# Mutating a nanobody against ubiquitin-related modifier 1

The nanobody covers a patch of ubiquitin-related modifier 1 from Agaricomycotina where an acidic loop runs into a short helix, beside a group of strands. The structures and binding effects described here are all model predictions, and experiments might show something different.

Target sequence: MSTLLLSLKIEFSGGLELLFSNQRSHRVQIPSIVPIDNSTSPSAAVPASDISMDLPTSPQSTDTGKTKAADITYLMYYLRDHLLKERVELFMEGGTVRPGILVLINDTDWELEGEGEYILKDRDEVVFISTLHGG

Starting nanobody: QVQLQESGGGLVQPGGSLRLSCAASGFTVGDRGMSWVRQAPGEGREWVSSISSGDGGTYYADSVKGRFTIARDNVKNTLYLLMDSLKSDDTAVYYCARGASRRPLYARSWGQGTQVTVSS

Modelled complex:
């Protein structure tokens, strides 16, 4: 009960759904406060607060130093680690989405919202669309 | 089923003003990114303005900044484009779209369009 969980709707299209069990829509829950290390899967148990830094730091991972509010970058690594079945290079490149993938947050192009640094909110809908071309 | 219907276009003199409306059904305009896009005769589609969901930032093409204002009324489920200081280059069919992007807009839904003509 010490961590607010965000309930997110994640969609994949343009062929990306094939990398995610051929399933277009996924409901995921992630903590509102997560570790800064973007190479590990998220762990639960951090109280939700994106404006307070006096939260307990007892995630399941033993390797948490500092924490941050969960953002799109964290979500991308979460999707890589928990939902992606194969071919990571077709989803991510260089710490961000592969060129040619459009990211929409509540139908808004993420470039208008800060891209990977957008702070996730409960009930956000995030869509990843492969366009097969750079935009 | 998502439907968008634009209105409020017309003939206006340079320097004039218009307010375009886009009535939406099938979704709540406040919950999604929304855009205005225009198409002049013989031209491709040009992004004009977007508003993001929720507490919504507003975004404008350089050609319209300071002259146009995007807004919405969640009670009426309606998106607006307030256009001031109109120029002949603003002559176009204006479309309301579900989705917000500065890049060529790949909207999920489009309205039928409303004609704006700026002519002396």
């Amino acid at each position: 009960m010490s961590t607010l969980l965000l309930s997110l709707k994640i969609e994949f299209s343009g062929g990306l759904e094939l990398l995610f069990s051929n399933q277009r829509s996924h409901r995921v829950q992630i903590p509102s406060i997560v570790p800064i290390d973007n190479s590990t899967s998220p762990s639960a148990a951090v109280p939700a607060s994106d404006i307070s830094m006096d939260l307990p730091t007892s995630p399941q991972s033993t390797d948490t130093g500092k924490t941050k509010a969960a953002d799109i970058t964290y979500l991308m690594y979460y999707l890589r680690d928990h939902l992606l079945k194969e071919r990571v290079e077709l989803f991510m490149e260089g710490g961000t989405v592969r060129p040619g993938i459009l990211v929409l947050i509540n139908d808004t192009d993420w470039e208008l919202e800060g891209e990977g640094e957008y702070i996730l909110k409960d009930r956000d809908e995030v869509v990843f669309i492969s366009t097969l071309h750079g935009g | 089923q998502v439907q968008l219907q634009e209105s409020g276009g017309g003939l206006v003199q340079p320097g004039g003003s218009l307010r375009l409306s886009c009535a939406a059904s099938g979704f709540t305009v406040g919950d999604r990114g929304m855009s205005w896009v225009r198409q002049a005769p013989g031209e491709g589609r040009e992004w004009v303005s977007s508003i993001s969901s929720g507490d919504g930032g507003t975004y404008y093409a350089d050609s319209v900044k300071g002259r146009f204002t995007i807004a919405r009324d969640n009670v009426k489920n309606t998106l607006y484009l307030l256009m001031d200081s109109l120029k002949s280059d603003d002559t176009a069919v204006y479309y309301c779209a579900r989705g917000a992007s500065r890049r060529p807009l790949y909207a999920r839904s489009w309205g039928q369009g409303t004609q704006v003509t700026v002519s002396s």

Residues are numbered sequentially along each chain, without an antibody numbering scheme. At the start, binder R32, R98 and R103 form salt bridges with the target's acidic residues D107, D109, E111 and E125. The backbones of binder G33 and A100 hydrogen bond to the loop, while binder Y59 and R102 lean on target L112 in the helix. Each step mutates the reference, meaning the best design so far, and is judged against it.

## Step 1: S52E/Y59N

In CDR2, S52 rests against target T108, and Y59 lies on target L112 and hydrogen bonds to its backbone. With both mutated, the modelled interface deteriorates sharply, and the starting design remains the reference.

The variant cannot be placed reliably on the target. A glutamate may be unwelcome beside this acidic surface, but its effect cannot be separated from the loss of the tyrosine ring.

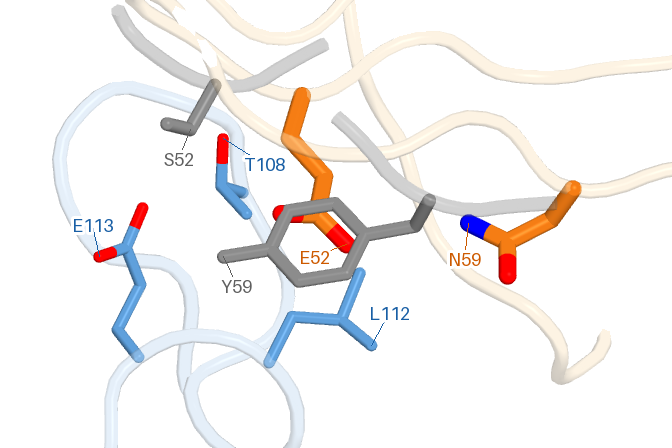
S52E/Y59N near target T108, L112 and E113, with old side chains in gray, new ones in orange and target residues in blue. Only one of the repeated predictions is pictured each time, with dashes for its possible hydrogen bonds; only those that persist from model to model count as bonds in the text.

## Step 2: R103N/P104Y

In CDR3, R103 pairs with target D109 and E111, while P104 has no lasting contact. The modelled interface improves, and the double mutant becomes the reference.

Neither new side chain holds steadily to the target. Elsewhere, binder R32 settles against target N106, the binder's G33 backbone bonds to target T108, and binder Y106 reaches target I129, while binder S101 loses its hydrogen bond to target D109. The gain may come from a reshaped CDR3, and neither mutation can be credited alone.

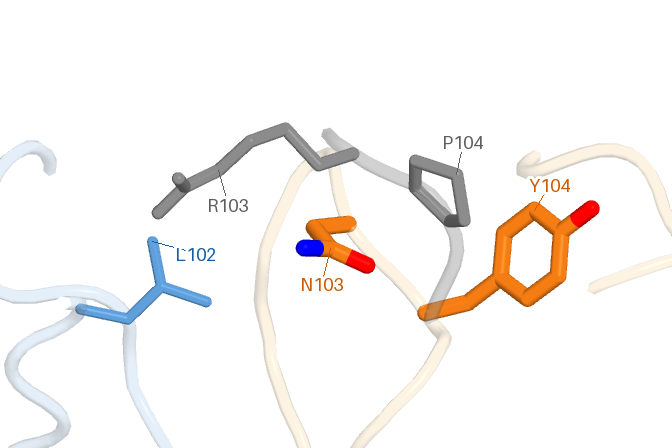
R103N/P104Y near target L102, with the old binder laid onto the new pose.

## Step 3: R32Y/S53N

R32 in CDR1 forms salt bridges with target D107 and E125, and both touches and hydrogen bonds to target N106. S53 in CDR2 hydrogen bonds to target E113. Mutating the pair makes the modelled interface deteriorate severely, so neither change is kept.

No dependable pose emerges. Tyrosine cannot replace the arginine's charge, which is a plausible cause, although S53N may contribute.

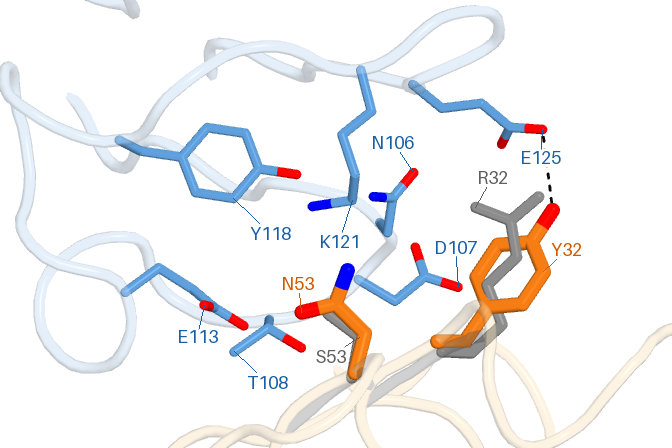
R32Y/S53N with target residues including N106, D107, E113 and E125.

## Step 4: D31N/G33N

In CDR1, D31 only grazes target N106, whereas G33 uses its backbone to hydrogen bond with target N106 and T108. The modelled interface deteriorates greatly, and the reference stands.

The binder's position becomes uncertain. With the backbone so close to the target loop, there may be no room for a side chain in place of glycine, though G33N is not tested alone.

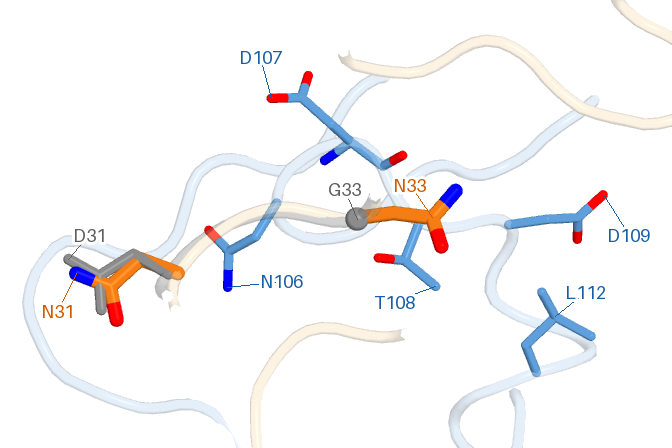
D31N/G33N laid onto the earlier design's pose, beside target N106 to D109 and L112.

## Step 5: S53R

Binder S53, the CDR2 hydrogen bond partner of target E113, becomes arginine. The result is a large deterioration of the modelled interface, and the mutation is set aside.

The prediction settles on no clear arrangement. Positive charge would seem to suit an acidic target, but the long side chain may not fit the way this reference sits.

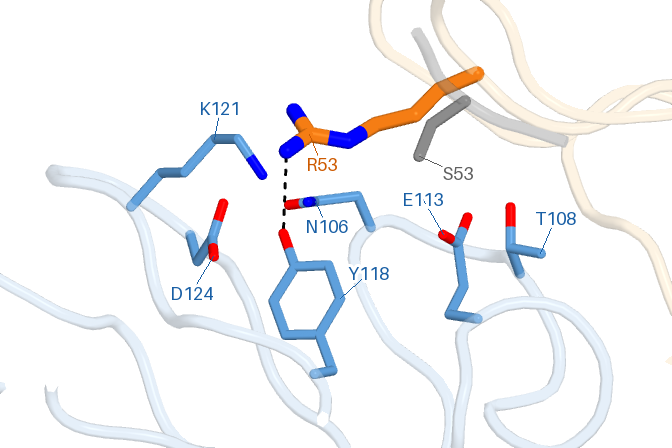
S53R with target residues including N106, T108, E113 and D124.

## Step 6: Y59N

Here the only mutation is at Y59 in CDR2, which lies against target L112. The modelled interface deteriorates, so the tyrosine stays.

N59 still meets that leucine, and contacts appear between binder S101 and target D109, binder R102 and target E111, and binder Y106 and target T131. These evidently do not compensate, perhaps because a small amide covers leucine less well than an aromatic ring does.

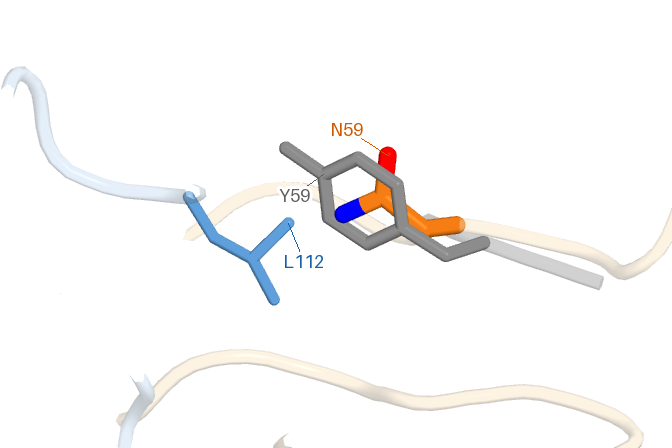
Y59N beside target L112.

## Step 7: Y59F/S101R

Y59 in CDR2 contacts target L112, and S101 in CDR3 sits against target D109. With phenylalanine and arginine in their places, the modelled interface deteriorates steeply, and the pair is dropped.

There is no trustworthy pose to inspect. Since phenylalanine keeps the ring, the added bulk of S101R is the likelier problem, but the missing hydroxyl cannot be ruled out.

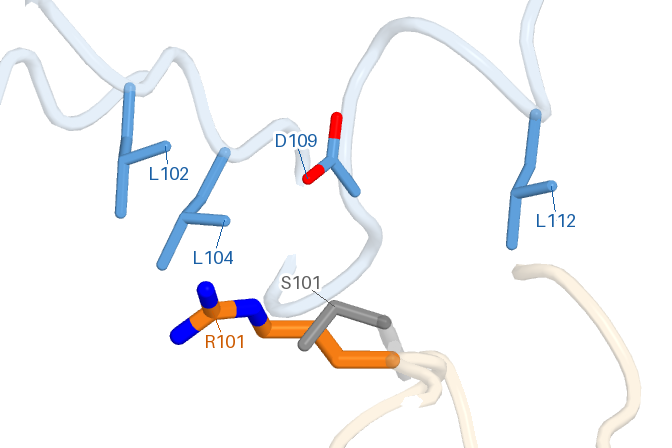
S101R with target L102, L104, D109 and L112.

## Step 8: S52F/R108E

S52 in CDR2 lightly brushes target T108, L112 and E113, while R108 in CDR3 forms salt bridges with target E11 and D107. The modelled interface deteriorates badly, leaving the reference unchanged.

The variant finds no convincing placement. R108E would put a negative charge between acidic residues, and S52F may crowd the junction of loop and helix. Either could be enough.

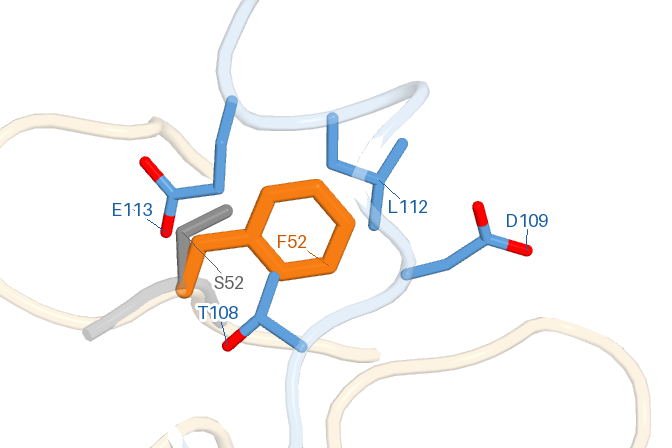
S52F laid onto the earlier design's pose, near target T108, D109, L112 and E113.

## Step 9: S53R/A100V

Binder S53 hydrogen bonds to target E113. A100 in CDR3 rests on target T108 and bonds backbone to backbone with target D107 and D109. The modelled interface improves, and both mutations pass into the reference.

The binder shifts on the target. R53 lies against target N106, and V100 only skims target L104, D107 and D109. Framework W47 now meets target L112, binder S101 meets target L102, and binder R102 gains a backbone hydrogen bond to target D109. Binder R32 stops resting on target N106, and binder G33 loses its bond to target T108.

S53R alone is harmful in step 5, so A100V changes what the binder can accommodate. Possibly the branched valine nudges it into a position with room for the arginine.

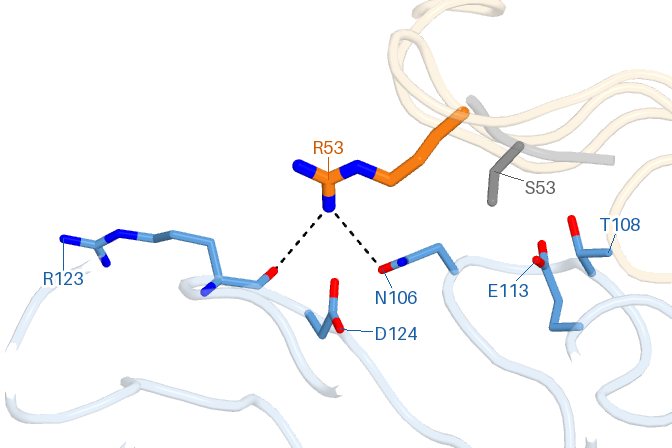
S53R with target N106, T108, E113, R123 and D124.

## Step 10: D55N

D55 in CDR2 has no persistent contact with the target. With asparagine there, the modelled interface is essentially unchanged, and the reference keeps D55.

N55 also stays clear, although binder R108 picks up a salt bridge with target E125. The charge removed is probably too peripheral to matter much.

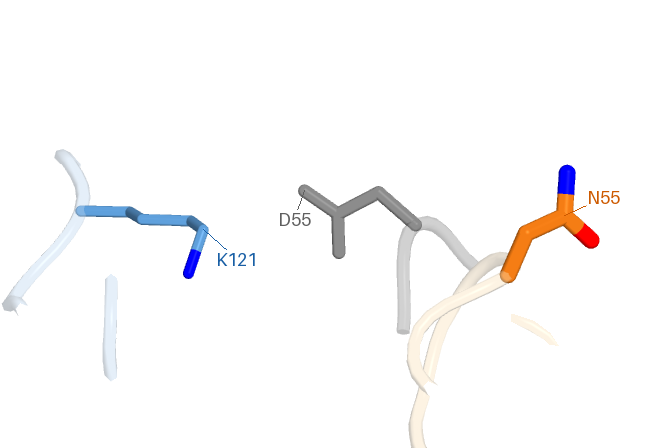
D55N with target K121.

## Step 11: N103L

N103 in CDR3 makes only glancing contact with target L102, on a strand. Leucine improves the modelled interface and is carried forward.

L103 now sits against target L102, as does binder Y106, and binder R108 lies along target L104. Replacing a polar amide with a nonpolar side chain of similar size likely helps a hydrophobic cluster form over the strands.

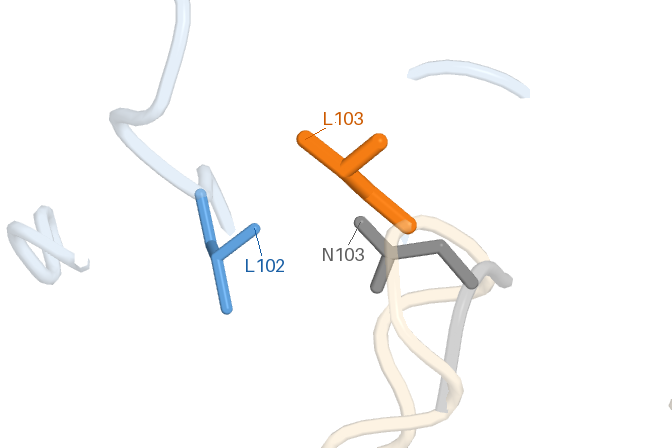
N103L beside target L102.

## Step 12: R53S/V100A

Binder R53, lying on target N106, and V100, loosely touching target L104 and D107 to D109, both revert to their starting residues. The modelled interface deteriorates sharply, and the reference holds.

A100 recovers its backbone bonds and its contact with target T108, binder S101 returns to target D109, and S53 just grazes target N106 and T108. The contacts that binder W47, S101 and R102 gain in step 9 disappear. That broader arrangement seems to be worth more than the alanine's close grip on the loop.

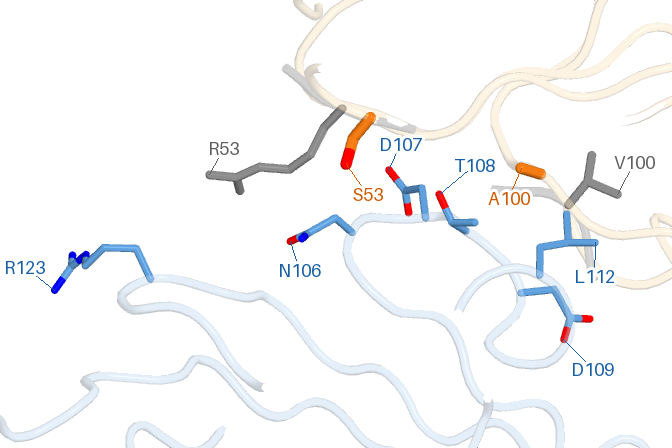
R53S/V100A with target N106 to D109, L112 and R123.

## Step 13: R32N/S101K

Binder R32 lies against target D107 and pairs with its charge and that of target E125, while binder S101 touches target L102. A severe deterioration of the modelled interface follows, and both mutations are discarded.

No reliable complex is predicted. Lost salt bridges and a lysine pressed against a leucine are both reasonable explanations, and this step cannot distinguish them.

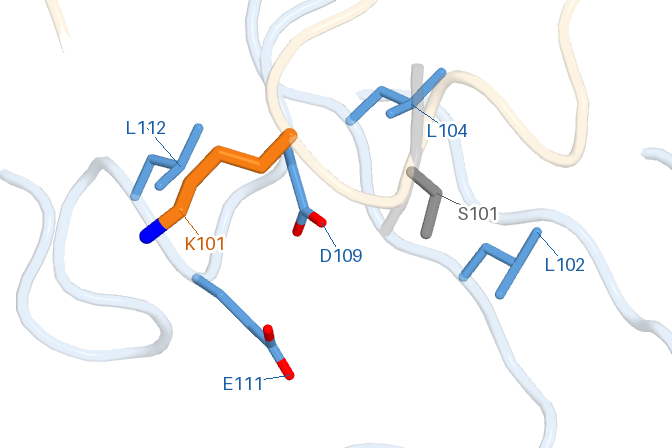
S101K laid onto the earlier design's pose, near target L102, L104, D109, E111 and L112.

## Step 14: Y59I/G99R

Binder Y59 now hydrogen bonds to target E113 as well as covering target L112. G99 in CDR3 sits just within reach of target L104 and D107. The modelled interface deteriorates greatly, so the reference is retained.

The pose is too uncertain to read. Arginine may overfill the space at the glycine despite the acids nearby, and isoleucine gives up both the ring and the hydroxyl.

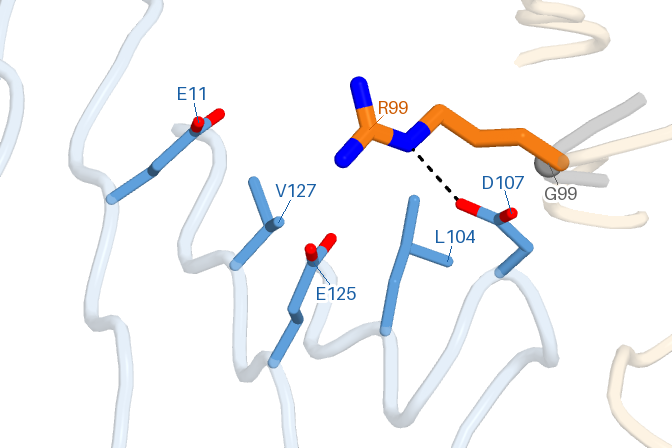
G99R with target E11, L104, D107, E125 and V127.

## Step 15: R53S

Binder R53, which rests on target N106, returns to serine while V100 stays. The modelled interface deteriorates, and the arginine is kept.

S53 scarcely reaches target N106 and T108, and binder L103 comes away from target L102. Arginine therefore helps in this setting, perhaps by steadying the shifted pose. The loss is smaller than in step 12, which suggests that V100 contributes too.

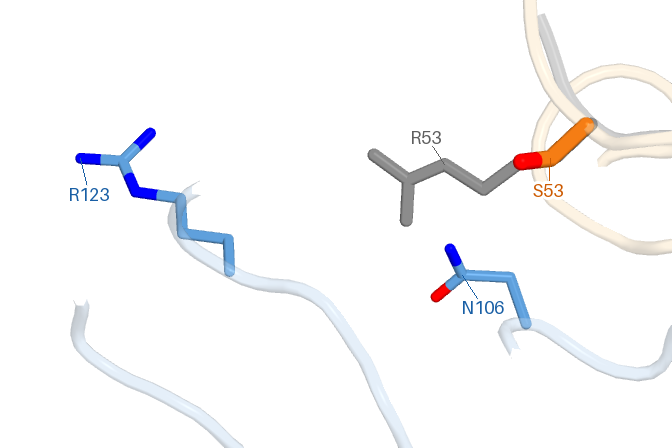
R53S with target N106 and R123.

## Step 16: Y104S/Y106V

In CDR3, Y104 brushes target L102 and T131, and Y106 spans target L102 and I129. With these smaller residues the modelled interface deteriorates, and both tyrosines remain.

S104 and V106 each touch target L102, but the valine does not reach target I129, and binder L103 loses its hold on target L102. Thinner coverage of the hydrophobic strands probably explains the loss, though each mutation's share is unknown.

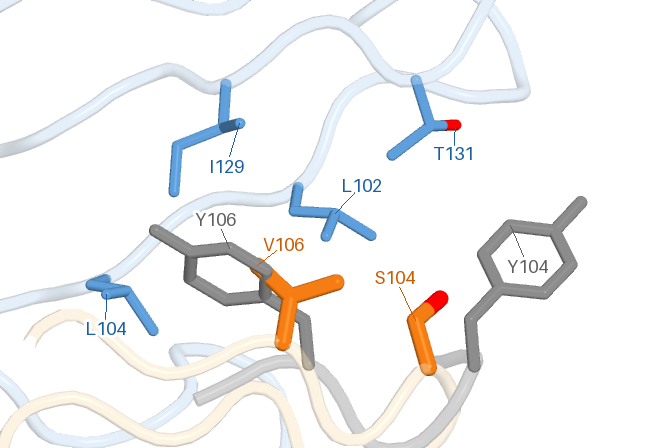
Y104S/Y106V with target L102, L104, I129 and T131.

## Step 17: Y59N

The mutation from step 6 is applied to the present reference, where Y59 covers target L112 and hydrogen bonds to target E113. Once again the modelled interface deteriorates, and the change is not adopted.

N59 keeps contact with the leucine but lacks the bond to the glutamate. Because asparagine loses in both poses, the ring's size probably matters in addition to that bond.

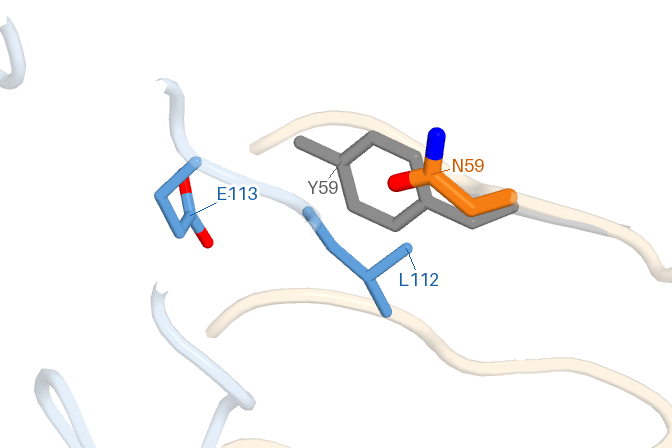
Y59N with target L112 and E113.

## The final design

The best design is the reference from step 11, carrying S53R/A100V/R103L/P104Y. Its modelled interface is greatly improved over the start, and is predicted with moderate confidence.

Final nanobody: QVQLQESGGGLVQPGGSLRLSCAASGFTVGDRGMSWVRQAPGEGREWVSSISRGDGGTYYADSVKGRFTIARDNVKNTLYLLMDSLKSDDTAVYYCARGVSRLYLYARSWGQGTQVTVSS

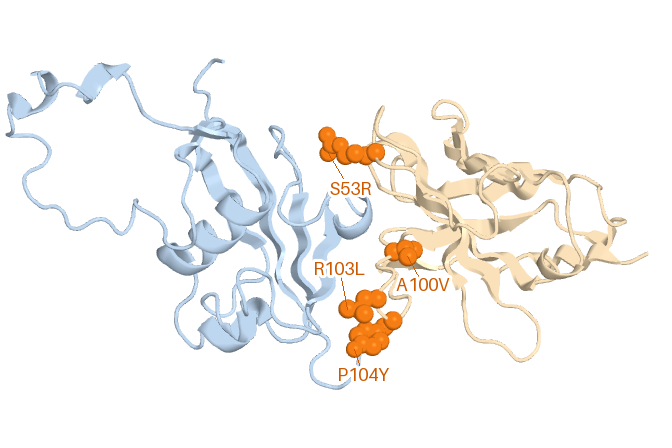
The final complex, with the target in pale blue, the binder in pale orange and side chains that differ from the start as orange spheres.

## What the predictions favor on this target

The predictions favor arginines facing the acidic residues. Binder R32, R98 and R108 converge on target D107, with R32 also reaching target E125 and R108 reaching target E11, while binder R102 pairs with target D109 and E111.

Around these charges, they favor nonpolar and aromatic cover. Binder L103 and Y106 lie over target L102, with Y106 extending to target I129. Binder W47 and Y59 cover target L112, and the hydroxyls of binder S52 and Y59 bond to target E113. Binder R53 is favored alongside V100, and disfavored in its one test with A100.

The changes to avoid are shrinking binder Y59 to asparagine and trimming the CDR3 tyrosines together. It also appears best to keep binder R32 and R108, and to leave binder G33, S52, G99 and S101 small, although the evidence for those positions comes only from paired mutations.